The target was a bacterial nucleotidyltransferase family protein: MFDQMTYIKEAPWEEGLKEFIKKAKKQNIDWWLTGSCALSARGITVNPHDIDIMLNSKDENKIIEIFGDSMIEPLCNSEDWVVKKFAVLFLKTRIDLAFDPLDSLDKPEPSDCGPYAQNHLEEITWNREKIKVPPIELQLNINKRRGRTTRVRLIKEYMEQQNKTNP

The starting binder was a nanobody, numbered here sequentially along its chain: QVQLVESGGALVQPGGSLRLSCAASGFFVSRLSMRWYRQAPGKEREWVAGIEARSGSISYEDSVEGRFTISRDDARNTVYLQMNSLKPEDTAVYYCAADLELTEIRRRWYWGQGTQVTVSS

Backbone model:
Amino acid sequence: MFDQMTYIKEAPWEEGLKEFIKKAKKQNIDWWLTGSCALSARGITVNPHDIDIMLNSKDENKIIEIFGDSMIEPLCNSEDWVVKKFAVLFLKTRIDLAFDPLDSLDKPEPSDCGPYAQNHLEEITWNREKIKVPPIELQLNINKRRGRTTRVRLIKEYMEQQNKTNP
Amino acid sequence: QVQLVESGGALVQPGGSLRLSCAASGFFVSRLSMRWYRQAPGKEREWVAGIEARSGSISYEDSVEGRFTISRDDARNTVYLQMNSLKPEDTAVYYCAADLELTEIRRRWYWGQGTQVTVSS
Repeated sequence: MFDQMTYIKEAPWEEGLKEFIKKAKKQNIDWWLTGSCALSARGITVNPHDIDIMLNSKDENKIIEIFGDSMIEPLCNSEDWVVKKFAVLFLKTRIDLAFDPLDSLDKPEPSDCGPYAQNHLEEITWNREKIKVPPIELQLNINKRRGRTTRVRLIKEYMEQQNKTNP
Repeated sequence: QVQLVESGGALVQPGGSLRLSCAASGFFVSRLSMRWYRQAPGKEREWVAGIEARSGSISYEDSVEGRFTISRDDARNTVYLQMNSLKPEDTAVYYCAADLELTEIRRRWYWGQGTQVTVSS
């Protein structure tokens, strides 16, 4: 009964995000975090297996320079997809990189990775770093529509706690 | 290339029922997150119901929950919307949509042409 009480190990997404931030800061890369990892960075207890990062193509050469050795899918143009370019890194976990989200990501309604979210980003503090994430109400609505009832409950609990401390 | 064709829209009395169909081709509906949307005259298109590709999770907009049922027939590659207890406010063009999602940020959307549902006495 006493064998597991003393060890807490960082999740792979935490290690991966820390390494991404450290390297991205050196080159002043403009990025924001979305998906389940953005929820986890707020302290909402989901368990993301990968990281979704949105970028601007102005930084693509910097990304190749910094992360080229970590790429498991090289930067390539998107055909018929909703962003201009994609890449995939492995830094302790899979990191999906998407560049220049297109308006089609927000059709028929705003997504948490589209131009609407990009223009309404919220700033949070995670691991002493300032991180930009989608609006929490947007992520609530998306998860409702996708039937992710456990996430919806956790997001609602977070929002209620925020109302008590930051009305 | 994914193609979606809706059918089953009609004029119906309040309290009546309809079943809409969305026949898909070019991809398996079991691999797509399938959704129904509707658009009333002069209003924005709104989400009605969905069934997620991987989890099979089903969800409904609040005003239709308990009255509408989304379902999927993999053998016929078709998604249905069973609409019961229809009300005049359900009058709209109903659209089938498919979300091909490889990741949260690597996605494509496909749309059908729509089918008209009119609920009036």

The site combined a largely nonpolar patch, formed by target M54, F86 and A98, with a loop bearing D80, W81 and V82 and a basic cluster around R146. The binder engaged it mainly through CDR3, setting I105 on the patch, residues 106 to 108 along the loop, and E101 and E104 against the arginines. All structures were computed, and every effect on binding was judged from a prediction of the interface rather than measured.

Round 1 made three CDR3 replacements, E101D+R107W+R108Y. E101 had formed a salt bridge with target R146, R107 had paired its backbone with target V82, and R108 had rested on target D80 and W81. The combination was predicted to be damaging. The variant could not be placed reliably on the target, and no single replacement could be blamed.

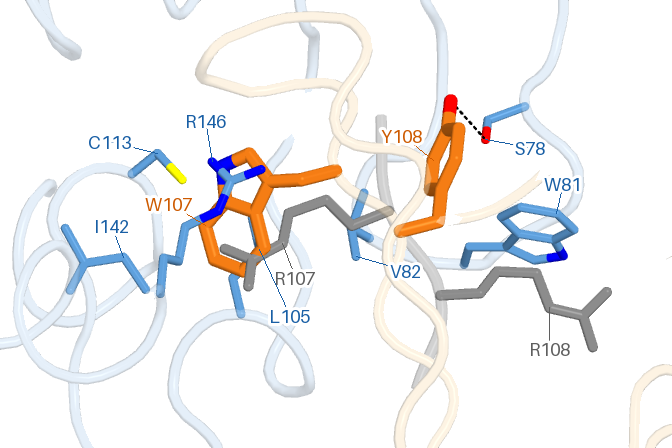
R107W and R108Y are shown near target W81, V82 and R146, with old side chains gray, new ones orange and target residues blue. Here and below, any dashes link polar atoms that lie close in one sampled model; a bond that most other predictions lack is treated as absent in the text.

Round 2 tested T103N in CDR3, where the threonine had only grazed target R94 and D96. It was predicted to be tolerated. The asparagine lay against target F86 and hydrogen-bonded to D96, but these contacts brought no net benefit, and T103 was kept.

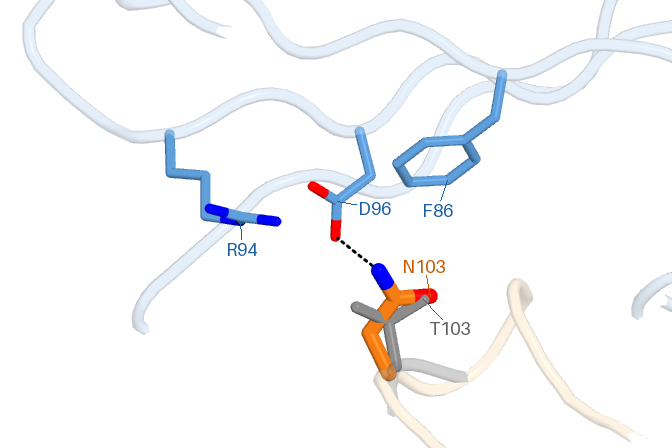
T103N is shown with target F86, R94 and D96.

In round 3, S59L enlarged a CDR2 residue that had just reached target R145. Affinity was expected to stay about the same. The leucine also made only glancing contact with R145, probably burying too little surface to matter, and it was not adopted.

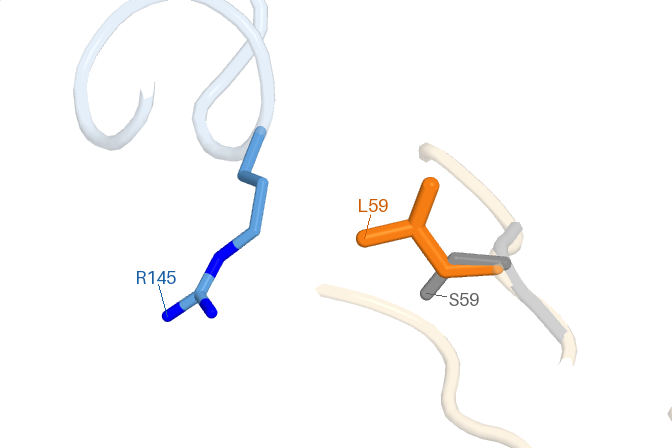
S59L is shown beside target R145, with the old binder laid onto the new pose.

Round 4 introduced R35I in CDR1, removing a positive charge that had sat close to target R146. The effect on the complex was predicted to be neutral. The isoleucine found no lasting partner, while binder E52 and D99 gained salt bridges to target R148 and R146, respectively. Exposed ion pairs often do little more than repay the cost of shedding water, which may have applied here. The starting design remained the running best.

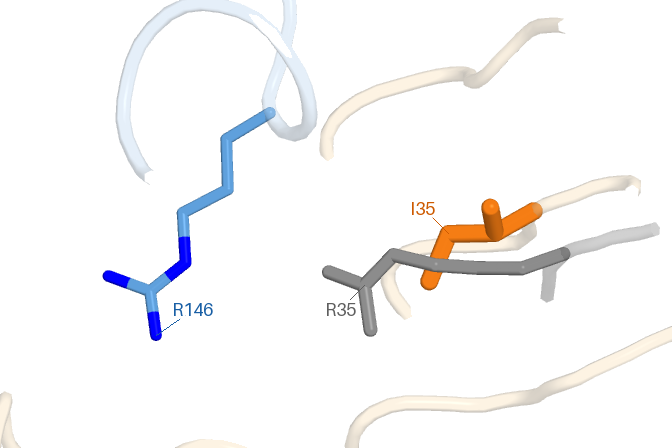
R35I is shown with target R146.

Round 5 reversed a CDR3 charge with R107E. The arginine had been near target R146 while its backbone bonded to target V82. The replacement was predicted to destabilize the complex, and no dependable binding pose emerged. A carboxylate may have been poorly suited to surroundings that included the target's nonpolar V82 and L105 and acidic D103.

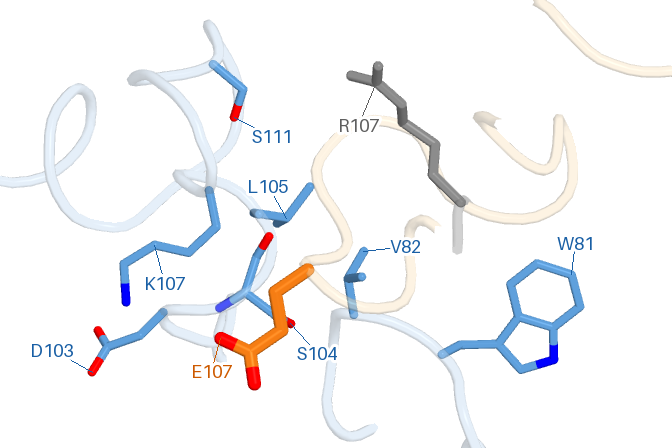
R107E is shown among target V82, D103 and L105, with the variant laid onto the earlier design's pose.

Round 6 tried S57I at a CDR2 position that had lacked any persistent target contact. It was expected to enhance affinity greatly, and the variant became the running best. The isoleucine settled against target R145, whose methylene groups probably offered it a nonpolar surface. Binder E52 also gained a salt bridge to R145, binder R54 a hydrogen bond to the target R146 backbone, and binder Y37 a contact with target W81.

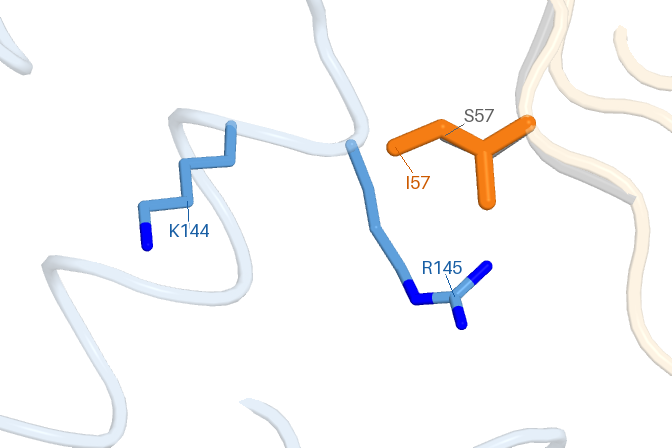
S57I is shown with target K144 and R145, with the old binder laid onto the new pose.

In round 7, W109L shrank a CDR3 side chain that had covered target W81 and V82. This was expected to reduce affinity. The leucine retained only W81, and binder R54 lost its bond to target R146. The shorter, branched side chain apparently could not reach V82, and W109 stayed.

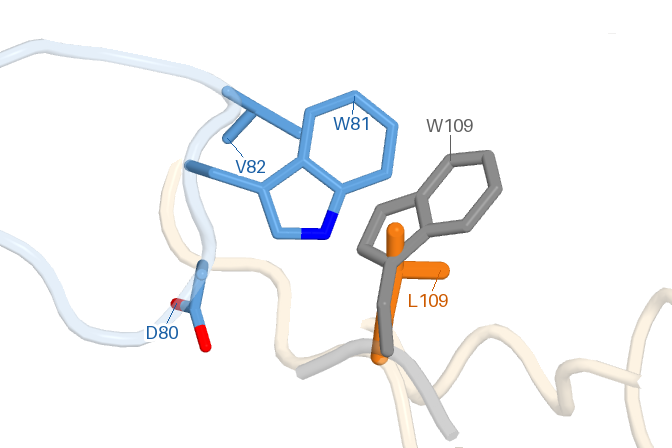
W109L is shown against target D80, W81 and V82.

Round 8 made R106N in CDR3. The arginine had formed a salt bridge with target E73 and leaned on F86, though close to the target's like-charged R94. The change was predicted to be tolerated. The binder shifted, and the asparagine hydrogen-bonded to target S78 and touched V83 and F86. One set of contacts seemed to have been traded for a comparable one, and the running best was unchanged.

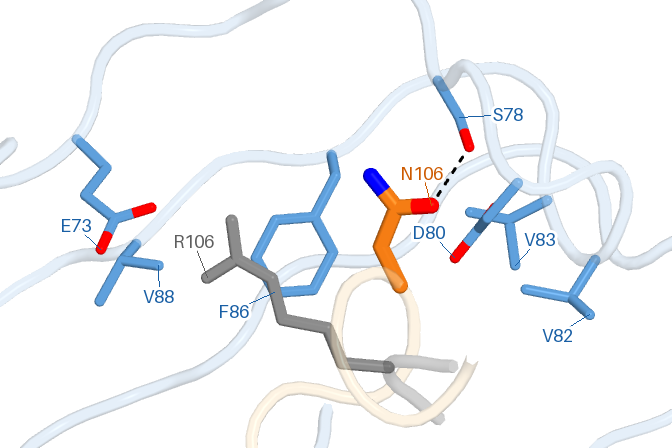
R106N is shown with target E73, S78, V83 and F86.

Round 9 applied D99L to a CDR3 aspartate that had no regular partner on the target. The replacement was predicted to stabilize the complex and was carried forward with S57I. The leucine met target V82, binder R107 recovered its backbone bond to that residue, and binder R108 formed a salt bridge with target D80. Although some contacts with target W81 were lost, exchanging an unused charge for hydrocarbon probably helped CDR3 seat along the loop.

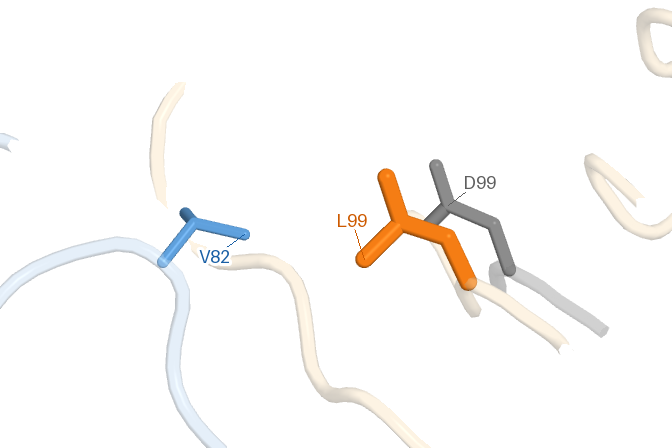
D99L is shown beside target V82.

Round 10 examined S59T. By now this CDR2 serine touched target P108 and hydrogen-bonded to target R145. The added methyl group was predicted to be damaging. Threonine kept the P108 contact but not the hydrogen bond, perhaps because branching turned its hydroxyl away. That bond had been absent in round 3, which could explain why leucine was tolerated then.

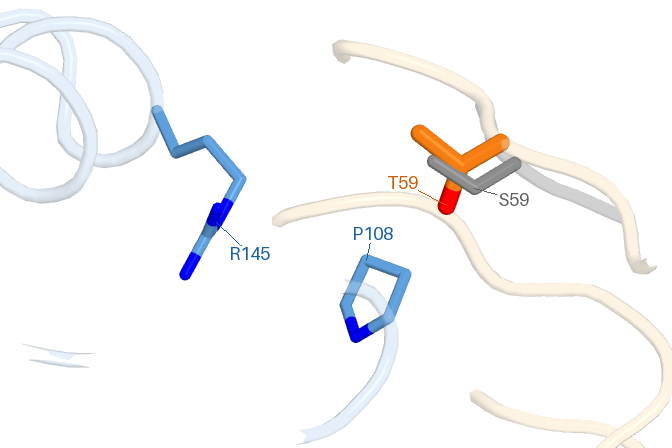
S59T is shown with target P108 and R145.

In round 11, I57L exchanged the CDR2 residue lying on target R145 for its isomer. The swap was expected to reduce affinity, so I57 was retained. Leucine still touched R145, but binder L99 parted from target V82 and binder E104 lost a backbone hydrogen bond to target R146. Side-chain shape therefore seemed to matter here in addition to hydrophobicity.

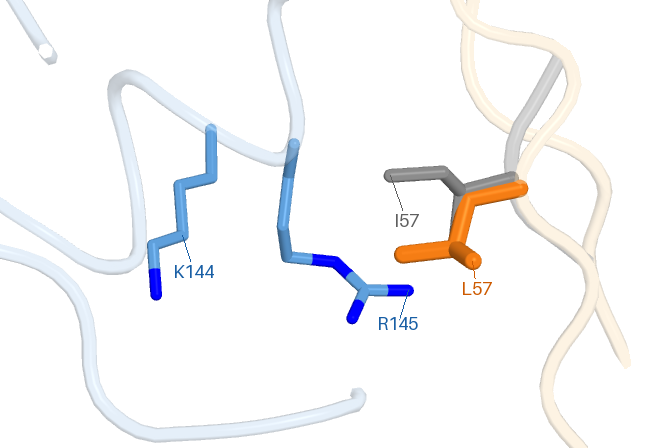
I57L is shown next to target K144 and R145.

Round 12 combined E104T+I105R+R107Q in CDR3. E104 had formed salt bridges with target R148 and R151, I105 had covered the patch around target M54, F86 and A98, and R107 had held target V82. The set was predicted to destabilize the complex severely. In a shifted pose, the threonine took over part of the patch, the new arginine paired with target D50 and D96, and the glutamine made no steady contact. Disturbing several anchors at once was the likely cause, though their shares could not be separated.

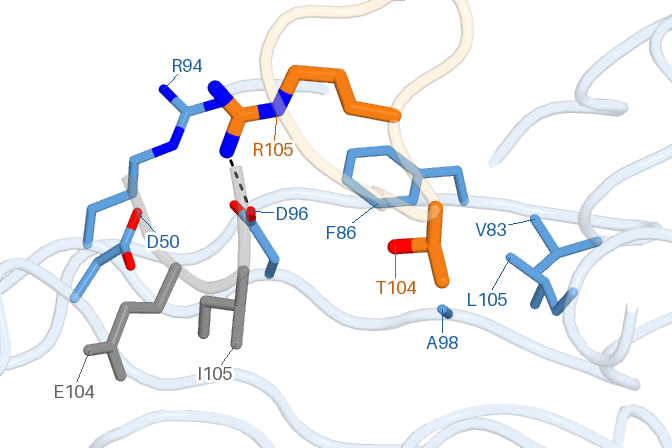
E104T and I105R are shown with target D50, F86, D96 and A98, with the old binder laid onto the new pose.

Round 13 brought R54I+R107I+W109M. In CDR2, R54 had only brushed target R146. In CDR3, R107 had bonded to target V82 while near R146, and W109 had contacted target D80, V82 and S104. Together the replacements were predicted to be advantageous, and all three entered the running best. I54 remained peripheral, I107 kept both the backbone bond and the packing with V82, and M109 preserved a backbone bond to D80 while reaching V82 and S104. Removing two positive charges near the basic cluster without losing hold of the loop plausibly helped, but no replacement was tested alone.

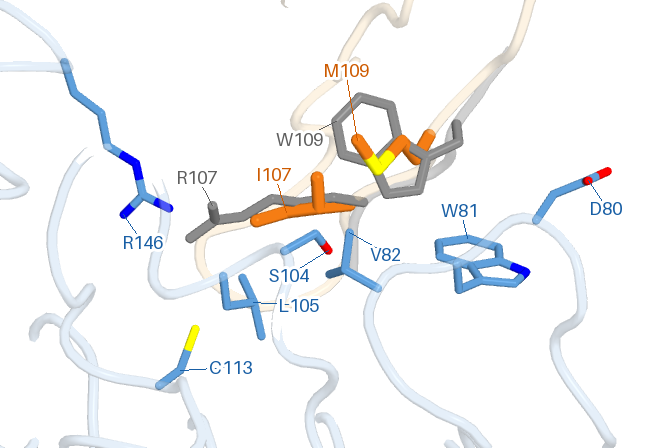
R107I and W109M are shown with target D80, V82, S104 and R146.

Round 14 tested I54D+I57G+R108L. I54 had skimmed target R146 and G147, I57 had lain on target R145, and R108 had rested on target W81. The variant was expected to have reduced affinity and was set aside. The leucine kept the W81 contact, but neither new CDR2 residue engaged the target, and binder S55 and S59 lost interactions with R145. A loosened grip on R145 would fit round 6, although this round did not isolate it.

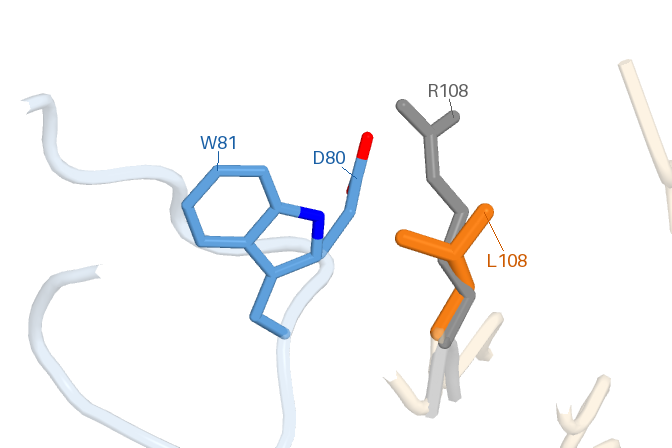
R108L is shown with target D80 and W81.

Round 15 made F28T+S33A+I107R. The two CDR1 residues had made no consistent target contact, whereas I107 had packed and paired its backbone with target V82. The combination was predicted to be damaging. The new CDR1 residues stayed unengaged, and the arginine touched target V82 and L105 but lacked the backbone bond and again lay near R146. This suggested a cost at position 107, though indirect effects from CDR1 remained possible.

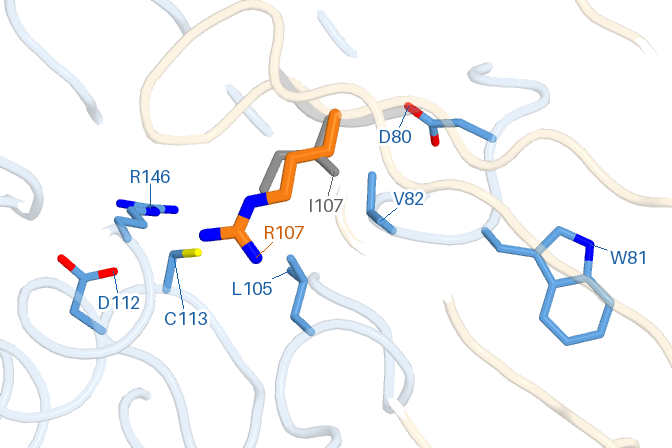
I107R is shown among target V82, L105 and R146.

The overall best was the round 13 design, R54I+S57I+D99L+R107I+W109M, which was predicted to bind far better than the start and had a confidently modelled interface. Its sequence was: QVQLVESGGALVQPGGSLRLSCAASGFFVSRLSMRWYRQAPGKEREWVAGIEAISGIISYEDSVEGRFTISRDDARNTVYLQMNSLKPEDTAVYYCAALLELTEIRIRMYWGQGTQVTVSS

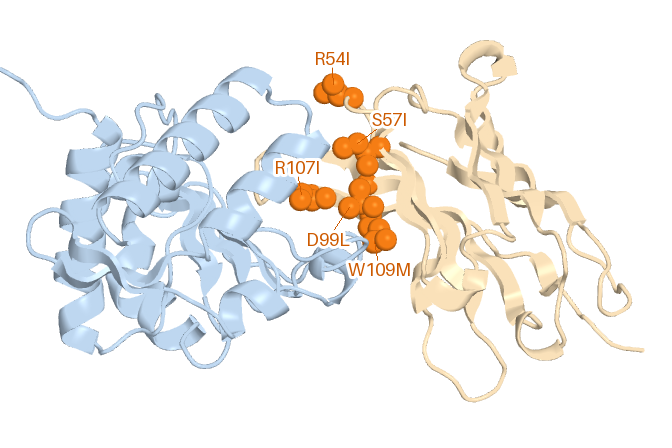
The whole final complex is shown with the target pale blue, the binder pale orange and the side chains that differ from the start as orange spheres.

The predictions favored a binder whose CDR3 placed nonpolar I105 on the target's M54, F86 and A98 patch, with acidic E101 and E104 facing target R146, R148 and R151. They also favored backbone pairing from binder positions 107 and 109 to target V82 and D80, with nonpolar side chains that reached V82, and leucine over aspartate at binder position 99. In CDR2, they favored surrounding target R145 with isoleucine at 57, a hydrogen-bonding serine at 59 and glutamate at 52. Binder positions 35, 103 and 106 each tolerated the one alternative tried. The choices predicted to be worth avoiding were glutamate at 107, leucine at 57 or 109, threonine at 59, and replacing the acid at 104, the hydrophobe at 105 and the loop contact at 107 together.